# Designing a minibinder for a nerve growth factor-related protein

The target is a nerve growth factor-related domain-containing protein from Clupeocephala.

Target sequence: SISNWVLNKTNATDMAGREVTVLDHVTINNIKMKQFFFETTCHDDPSGNSRCLGIDARKWSSHCKNAHIFVRALTSFESNVAWRFIRINAECVCAISRHSWKT

Starting binder: DEVELIAEILGLEPVDALQIFQIFSSKSVQEIFKELAKERREGKKAGKSAIEVIELLIKKLEKYKDSEDGRINRYMLKALKFMLKKLQ

This is the structural model for those sequences.
């Protein structure tokens, strides 16, 4: 997984599932501060077949998946600026499902 | 404003307080902030550096890392440790 502070986030999904615009800056007491977001995302697999390590692919379908949380951000939605909780990638997890068991 | 309150309670610069405000989104965090605010009101004036404050937050949050808000607490711990590494 890769963790870093992200500076240039412009679009996000809020807790209601709406697409909101993330503001570049927050101004508090005439101090203009850039918004940063700490994100953890799954490491890219150049093969394109991202499978969880140590999983028997004959029995299980698996892939690395970004798991999210909600954090506070100053956002705009339909010209209404407010603090809203937005979806942020927080962990890389292994998503596992069984193959169909018709046999 | 909650960012100004956090900065005052913890003795932090506004930029650091903003980062903490954004990452501290769980109920367990409210208890930590109440505890720190009490310590400050009891005459323990800020002499703490940003490093000392972040270390204290990490220590207190470790108690909750496996709670019902575990993913949120793990995320916050990672963010705090990243901030600490950058400041050292």
């Amino acid at each position: 997984s890769i963790s870093n502070w992200v500076l240039n986030k412009t679009n996000a999904t809020d807790m209601a599932g709406r697409e909101v615009t993330v503001l570049d800056h927050v101004t508090i007491n005439n101090i203009k501060m850039k918004q940063f977001f700490f994100e953890t995302t799954c490491h890219d697999d150049p093969s394109g077949n991202s499978r969880c390590l140590g999983i028997d692919a004959r029995k299980w379908s698996s892939h690395c998946k970004n798991a999210h949380i909600f954090v506070r951000a100053l956002t705009s939605f339909e010209s209404n600026v407010a603090w809203r909780f937005i979806r942020i990638n927080a962990e890389c997890v292994c998503a596992i499902s069984r193959h169909s068991w018709k046999t | 404003d909650e960012v100004e309150l956090i900065a005052e309670i913890l003795g932090l610069e506004p930029v650091d307080a903003l980062q903490i405000f954004q990452i501290f989104s769980s109920k367990s965090v409210q208890e930590i902030f109440k505890e720190l605010a009490k310590e400050r009101r009891e005459g323990k004036k800020a002499g703490k550096s940003a490093i000392e404050v972040i270390e204290l937050l990490i220590k207190k949050l470790e108690k909750y890392k496996d709670s019902e808000d575990g993913r949120i607490n793990r995320y916050m711990l990672k963010a705090l440790k990243f901030m600490l590494k950058k400041l050292q």

Every structure and outcome here is computed by comparing predicted interfaces, and none is measured.

## Candidate 1

Is a binder carrying D1E, F21H, R71A and F82L expected to keep, gain or lose binding?

Result: Likely to lose it. The starting design, our first incumbent, rests Phe21 against target Arg72 and Trp83, pairs Arg71 with target Glu91, and sets Phe82 on target Trp5 and Phe38. The candidate has no reliable pose, so the responsible mutation is unclear.

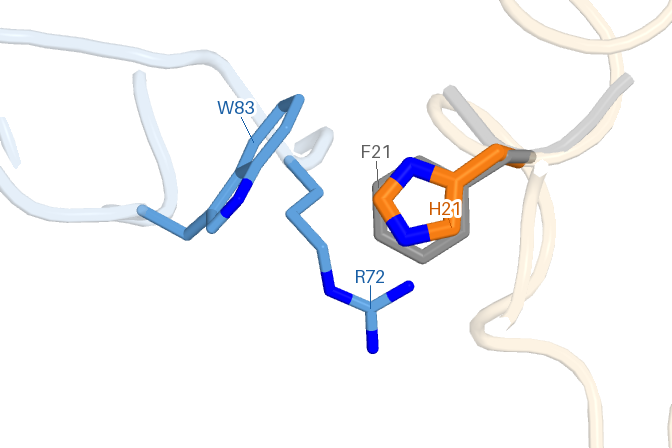
F21H beside target Arg72 and Trp83, with the old side chain gray, the new one orange and target residues blue. The close-ups each come from a single predicted structure, whose polar contacts are dashed; the text counts only contacts that most of the models share.

## Candidate 2

Which direction does predicted binding move with F21D, I72M, R74K and Y75L?

Result: Sharply downward, with no dependable placement. Binder Tyr75 hydrogen-bonds to the backbone of target Phe38 amid a hydrophobic patch. Leucine's side chain cannot make that bond, a plausible cost, though three other contacting residues also change.

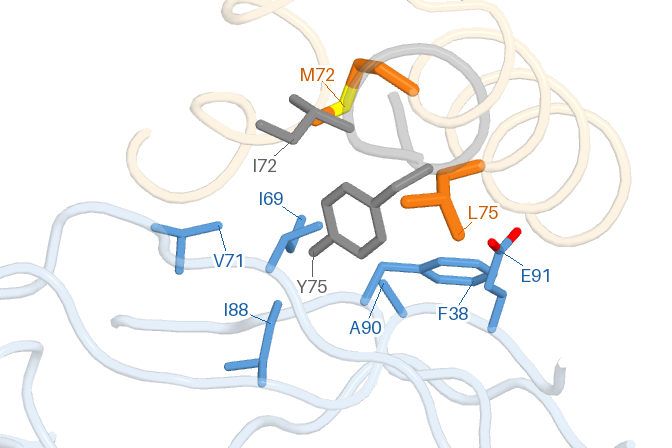
Y75L and I72M near target Phe38, Ile69, Val71 and Ile88.

## Candidate 3

Would L18K strengthen the binder's modelled grip?

Result: No, it weakens it. Leu18, in the binder's second helix, nestles against target Val26 and Met33. The lysine variant docks uncertainly, suggesting that this greasy spot resists a charge.

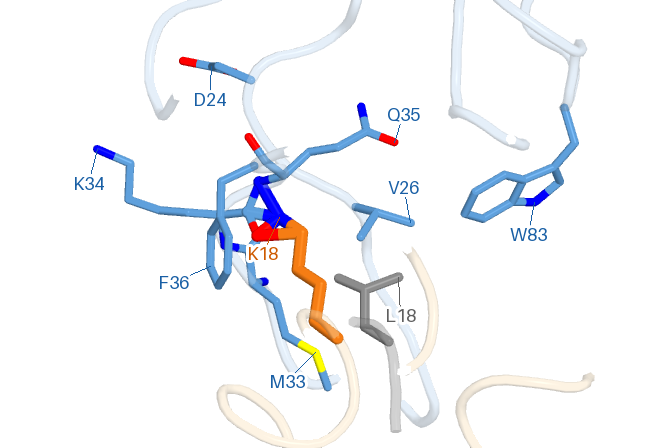
L18K near target Val26 and Met33.

## Candidate 4

With P14I, V15F, L18A and F21A, should we expect binding to hold, rise or fall?

Result: Likely to fall. Binder Pro14, Val15 and Leu18 all lean on target Met33. Reshaping them while trimming Phe21 may spoil the fit, but no trustworthy pose emerges to show how.

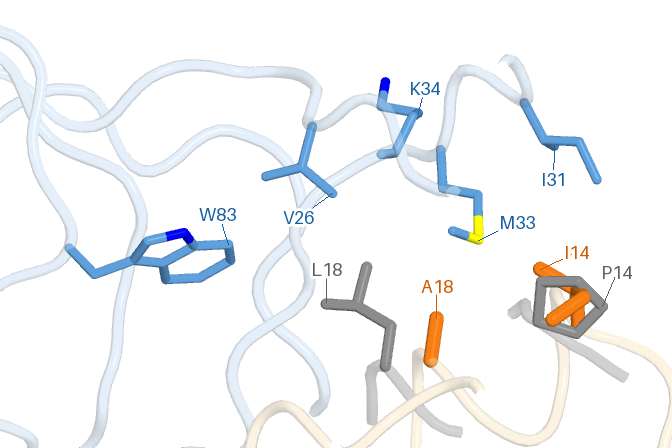
L18A and P14I near target Val26, Ile31 and Met33.

## Candidate 5

Which way do V3Q, F21L, R71N and F82I move predicted binding?

Result: Far downward, leaving the docking uncertain. Glutamine puts a polar group where binder Val3 meets target Ile28, and asparagine cannot replace Arg71's salt bridge to target Glu91. The individual effects are inseparable.

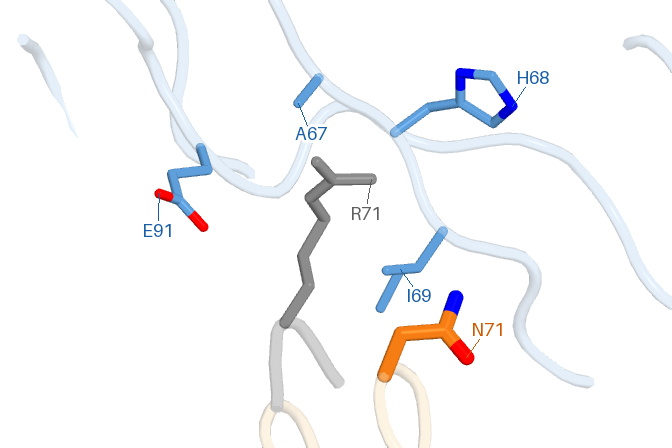
R71N near target Ala67, Ile69 and Glu91.

## Candidate 6

Would Q19Y and F21W tighten the predicted grip?

Result: No, it stays roughly where it is. Binder Tyr19 still meets target Trp5, and Trp21 keeps phenylalanine's contacts with target Arg72 and Trp83. The larger side chains appear to fit without adding much.

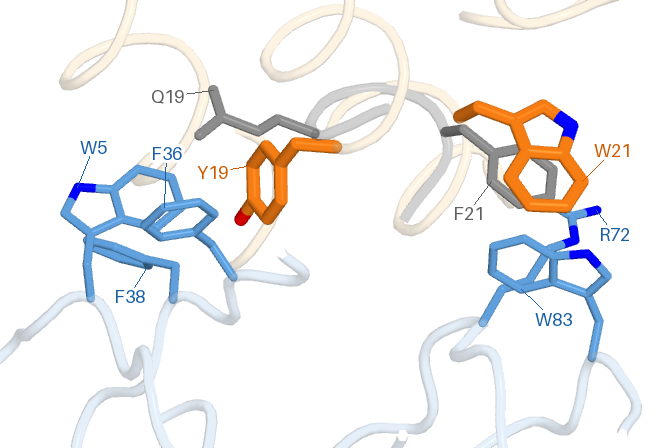
F21W and Q19Y near target Trp5, Arg72 and Trp83.

## Candidate 7

Is the E2D, P14S, F21M and I72T variant expected to keep, gain or lose binding?

Result: Likely to keep it. Binder Asp2 gains a salt bridge to target Arg72, but two backbone hydrogen bonds to that arginine disappear. The binder's Ser14 and Thr72 also pack less than their predecessors, so gains and losses may cancel.

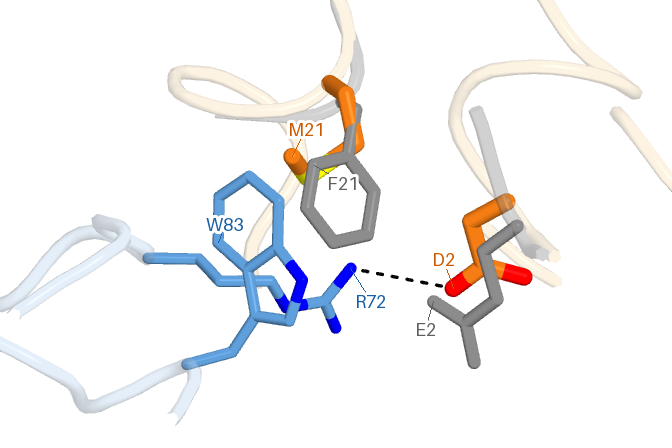
F21M and E2D near target Arg72 and Trp83.

## Candidate 8

Where does predicted binding go with V29I and A79V?

Result: Upward, and this candidate becomes the incumbent. In the binder's fifth helix, Ala79 reaches only target Phe38, whereas valine also reaches Trp5, although binder Phe82 comes off Phe38. Better filling beside these rings is a plausible explanation. Binder position 29 makes no lasting target contact, but an indirect contribution remains possible.

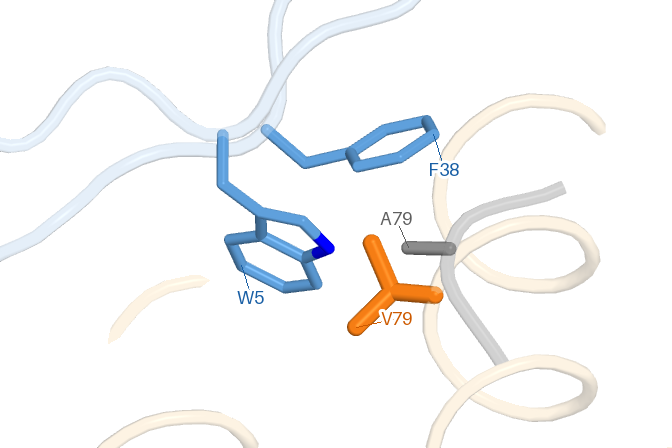
A79V beside target Trp5 and Phe38.

## Candidate 9

Would F24N, R74E, V79I and F82K strengthen the modelled grip?

Result: No, it weakens greatly, and no convincing pose remains. Binder Arg74 pairs with target Glu91, which glutamate should repel. Lysine at binder position 82 also brings charge toward target Trp5. Either could contribute, as could the other two mutations.

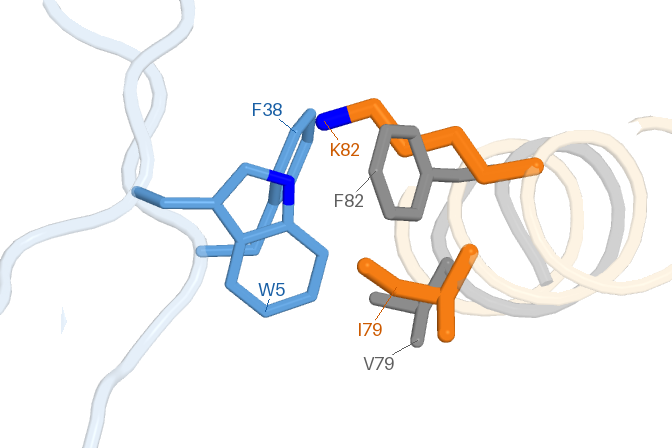
V79I and F82K overlaid on the incumbent's pose, near target Trp5 and Phe38.

## Candidate 10

Should K78R be expected to preserve, improve or reduce binding?

Result: Likely to preserve it. Like lysine, binder Arg78 lies against target Phe38 and hydrogen-bonds to the backbone of Ala90. The bond to target Thr40 vanishes at little apparent cost.

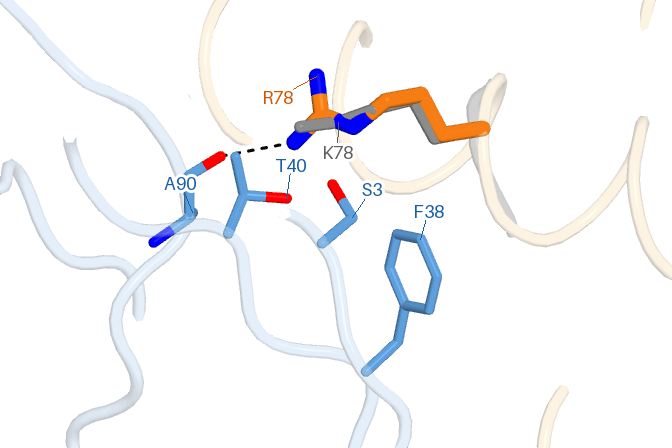
K78R near target Phe38, Thr40 and Ala90.

## Candidate 11

Which direction does predicted binding take with Q19P, F21P, Q22H and Y75A?

Result: Steeply downward, without a credible pose. Two prolines probably disrupt the second helix, where binder Gln22 hydrogen-bonds to target Gln35 and Arg72. Alanine also removes binder Tyr75's ring from the hydrophobic patch.

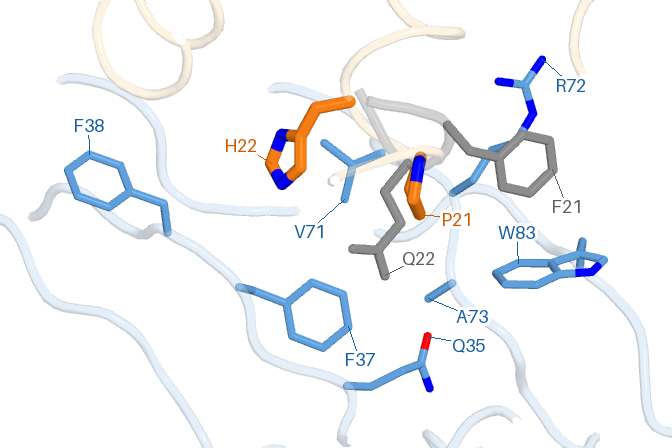
Q22H and F21P overlaid on the incumbent's pose, near target Gln35, Arg72 and Trp83.

## Candidate 12

Would E4K give a firmer predicted grip?

Result: No, a weaker one. Glu4, in the binder's first helix, touches target Ile28 and hydrogen-bonds to Asn29. Lysine only rests against Asn29. Positive charge may suit this site poorly, since the lost contacts need not be the cause.

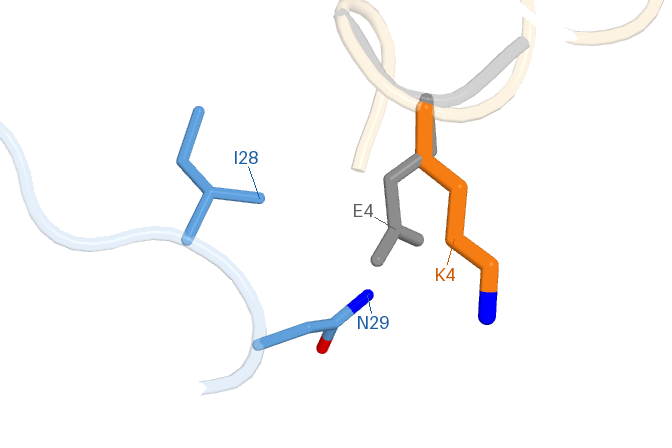
E4K near target Ile28 and Asn29.

## Candidate 13

With V3T and F21I, is binding expected to hold, grow or decline?

Result: Likely to decline. Binder position 3 leaves target Ile28 for Trp83, Ile21 loses touch with target Arg72, and binder Glu4 releases target Ile28 and Asn29. The first helix seems displaced, though either mutation could be responsible.

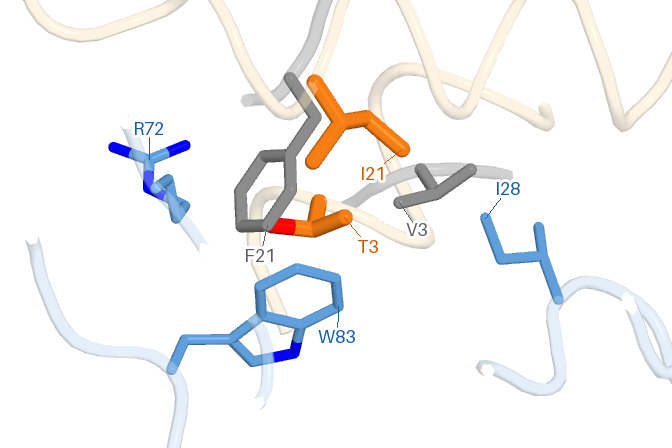
F21I and V3T near target Ile28, Arg72 and Trp83.

## Candidate 14

Which way does predicted binding shift with F24Q and R71V?

Result: Nowhere; it stays about flat. Binder Gln24 retains the backbone bond to target Arg72. Val71 still touches target Glu91 but gives up the salt bridge and other packing, while binder Glu4 leaves target Asn29. These contacts appear dispensable here.

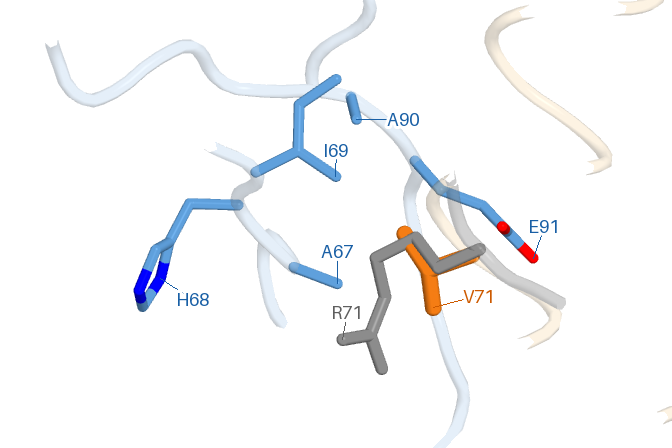
R71V near target Ala67, Ile69, Ala90 and Glu91.

## Candidate 15

Would S25A reinforce the modelled grip?

Result: No, it remains much the same. Ser25, in a binder loop, touches target Phe85, while alanine merely grazes target Arg72. The serine contact seems to contribute little.

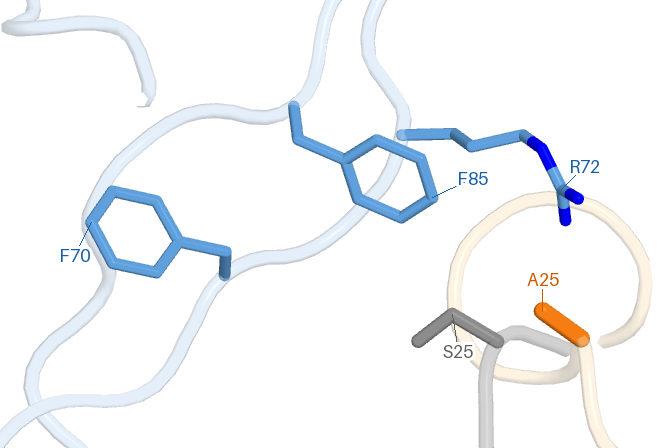
S25A near target Arg72 and Phe85.

## Candidate 16

Is F24L expected to keep, gain or lose binding?

Result: Likely to keep it. Binder Phe24 bonds to target Arg72 through its backbone, and leucine only brushes that residue. Neither the ring nor this bond looks essential.

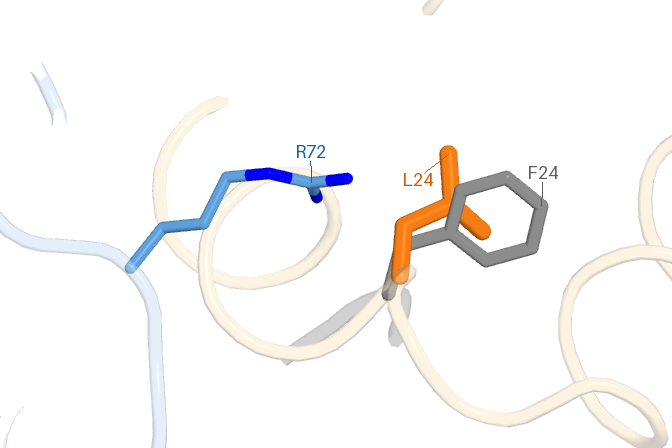
F24L beside target Arg72.

## Candidate 17

Which direction does predicted binding move with Y75H?

Result: Upward, giving a new incumbent. Binder His75 preserves the hydrogen bond to target Phe38's backbone and packs against Phe38, Ile69 and Ala90, but no longer reaches Val71 or Ile88. Fewer contacts do not explain a gain. Perhaps the smaller ring seats more comfortably while supplying a bond that leucine and alanine cannot.

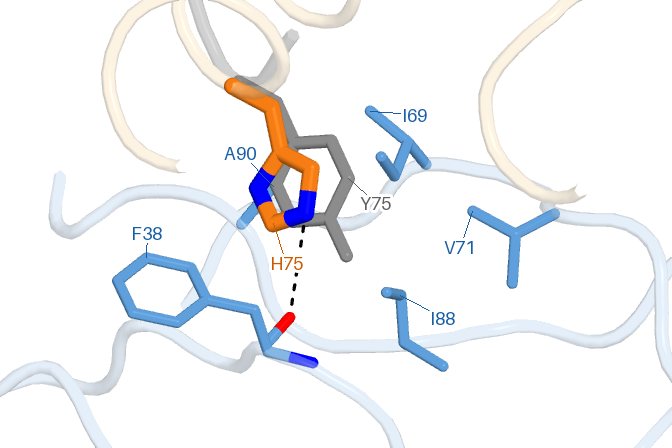
Y75H among target Phe38, Ile69, Val71, Ile88 and Ala90.

## Candidate 18

Would E4M, Q19N, F21K and E55K strengthen the predicted grip?

Result: Yes, and all four are carried forward. Binder Met4 trades a hydrogen bond to target Asn29 for hydrophobic contact with Ile31. Binder Asn19 stays on target Trp5, while Gln22 takes over position 19's bond to the backbone of target Phe36 and sheds some other contacts. Binder Lys21 only skims target Arg72, and Lys55 has no persistent target contact. No single mutation can be credited.

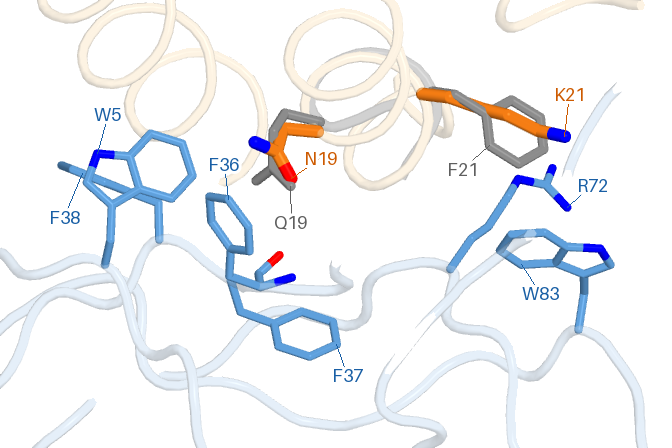
Q19N and F21K near target Trp5, Phe36, Arg72 and Trp83.

## What this target wants

Candidate 18 is the best overall, with a confidently modelled interface and much better predicted binding than the start. It carries E4M, Q19N, F21K, V29I, E55K, Y75H and A79V.

Final binder: DEVMLIAEILGLEPVDALNIKQIFSSKSIQEIFKELAKERREGKKAGKSAIEVIKLLIKKLEKYKDSEDGRINRHMLKVLKFMLKKLQ

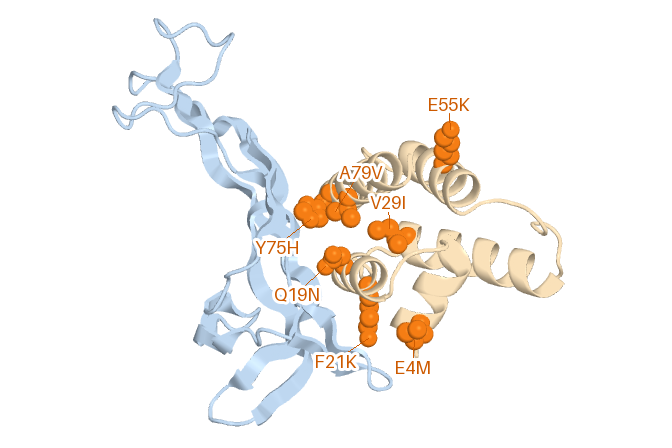
The final complex, with the target pale blue, the binder pale orange and mutated side chains as orange spheres.

The predictions favor hydrophobic coverage of two target patches. Binder Val3, Met4, Pro14, Val15 and Leu18 cover target Val26, Ile28, Ile31 and Met33. Binder Val79 and Phe82 meet target Trp5, with Val79 also on Phe38.

They also favor polar groups that reach the target's backbone: binder Gln22 to Phe36, lysine or arginine at 78 to Ala90, and a compact hydrogen-bonding ring at 75 to Phe38. His75 is the only improvement isolated as a single mutation. Positive charge at binder position 74 complements target Glu91, although it is never tested alone.

Binder positions 21, 24, 25 and 71 each accept some substitutions. The predictions argue against lysine at binder positions 4 and 18. Less certainly, because these come in groups, they discourage polar residues at 3, acid at 74, charge at 82, prolines at 19 and 21, and leucine or alanine at 75.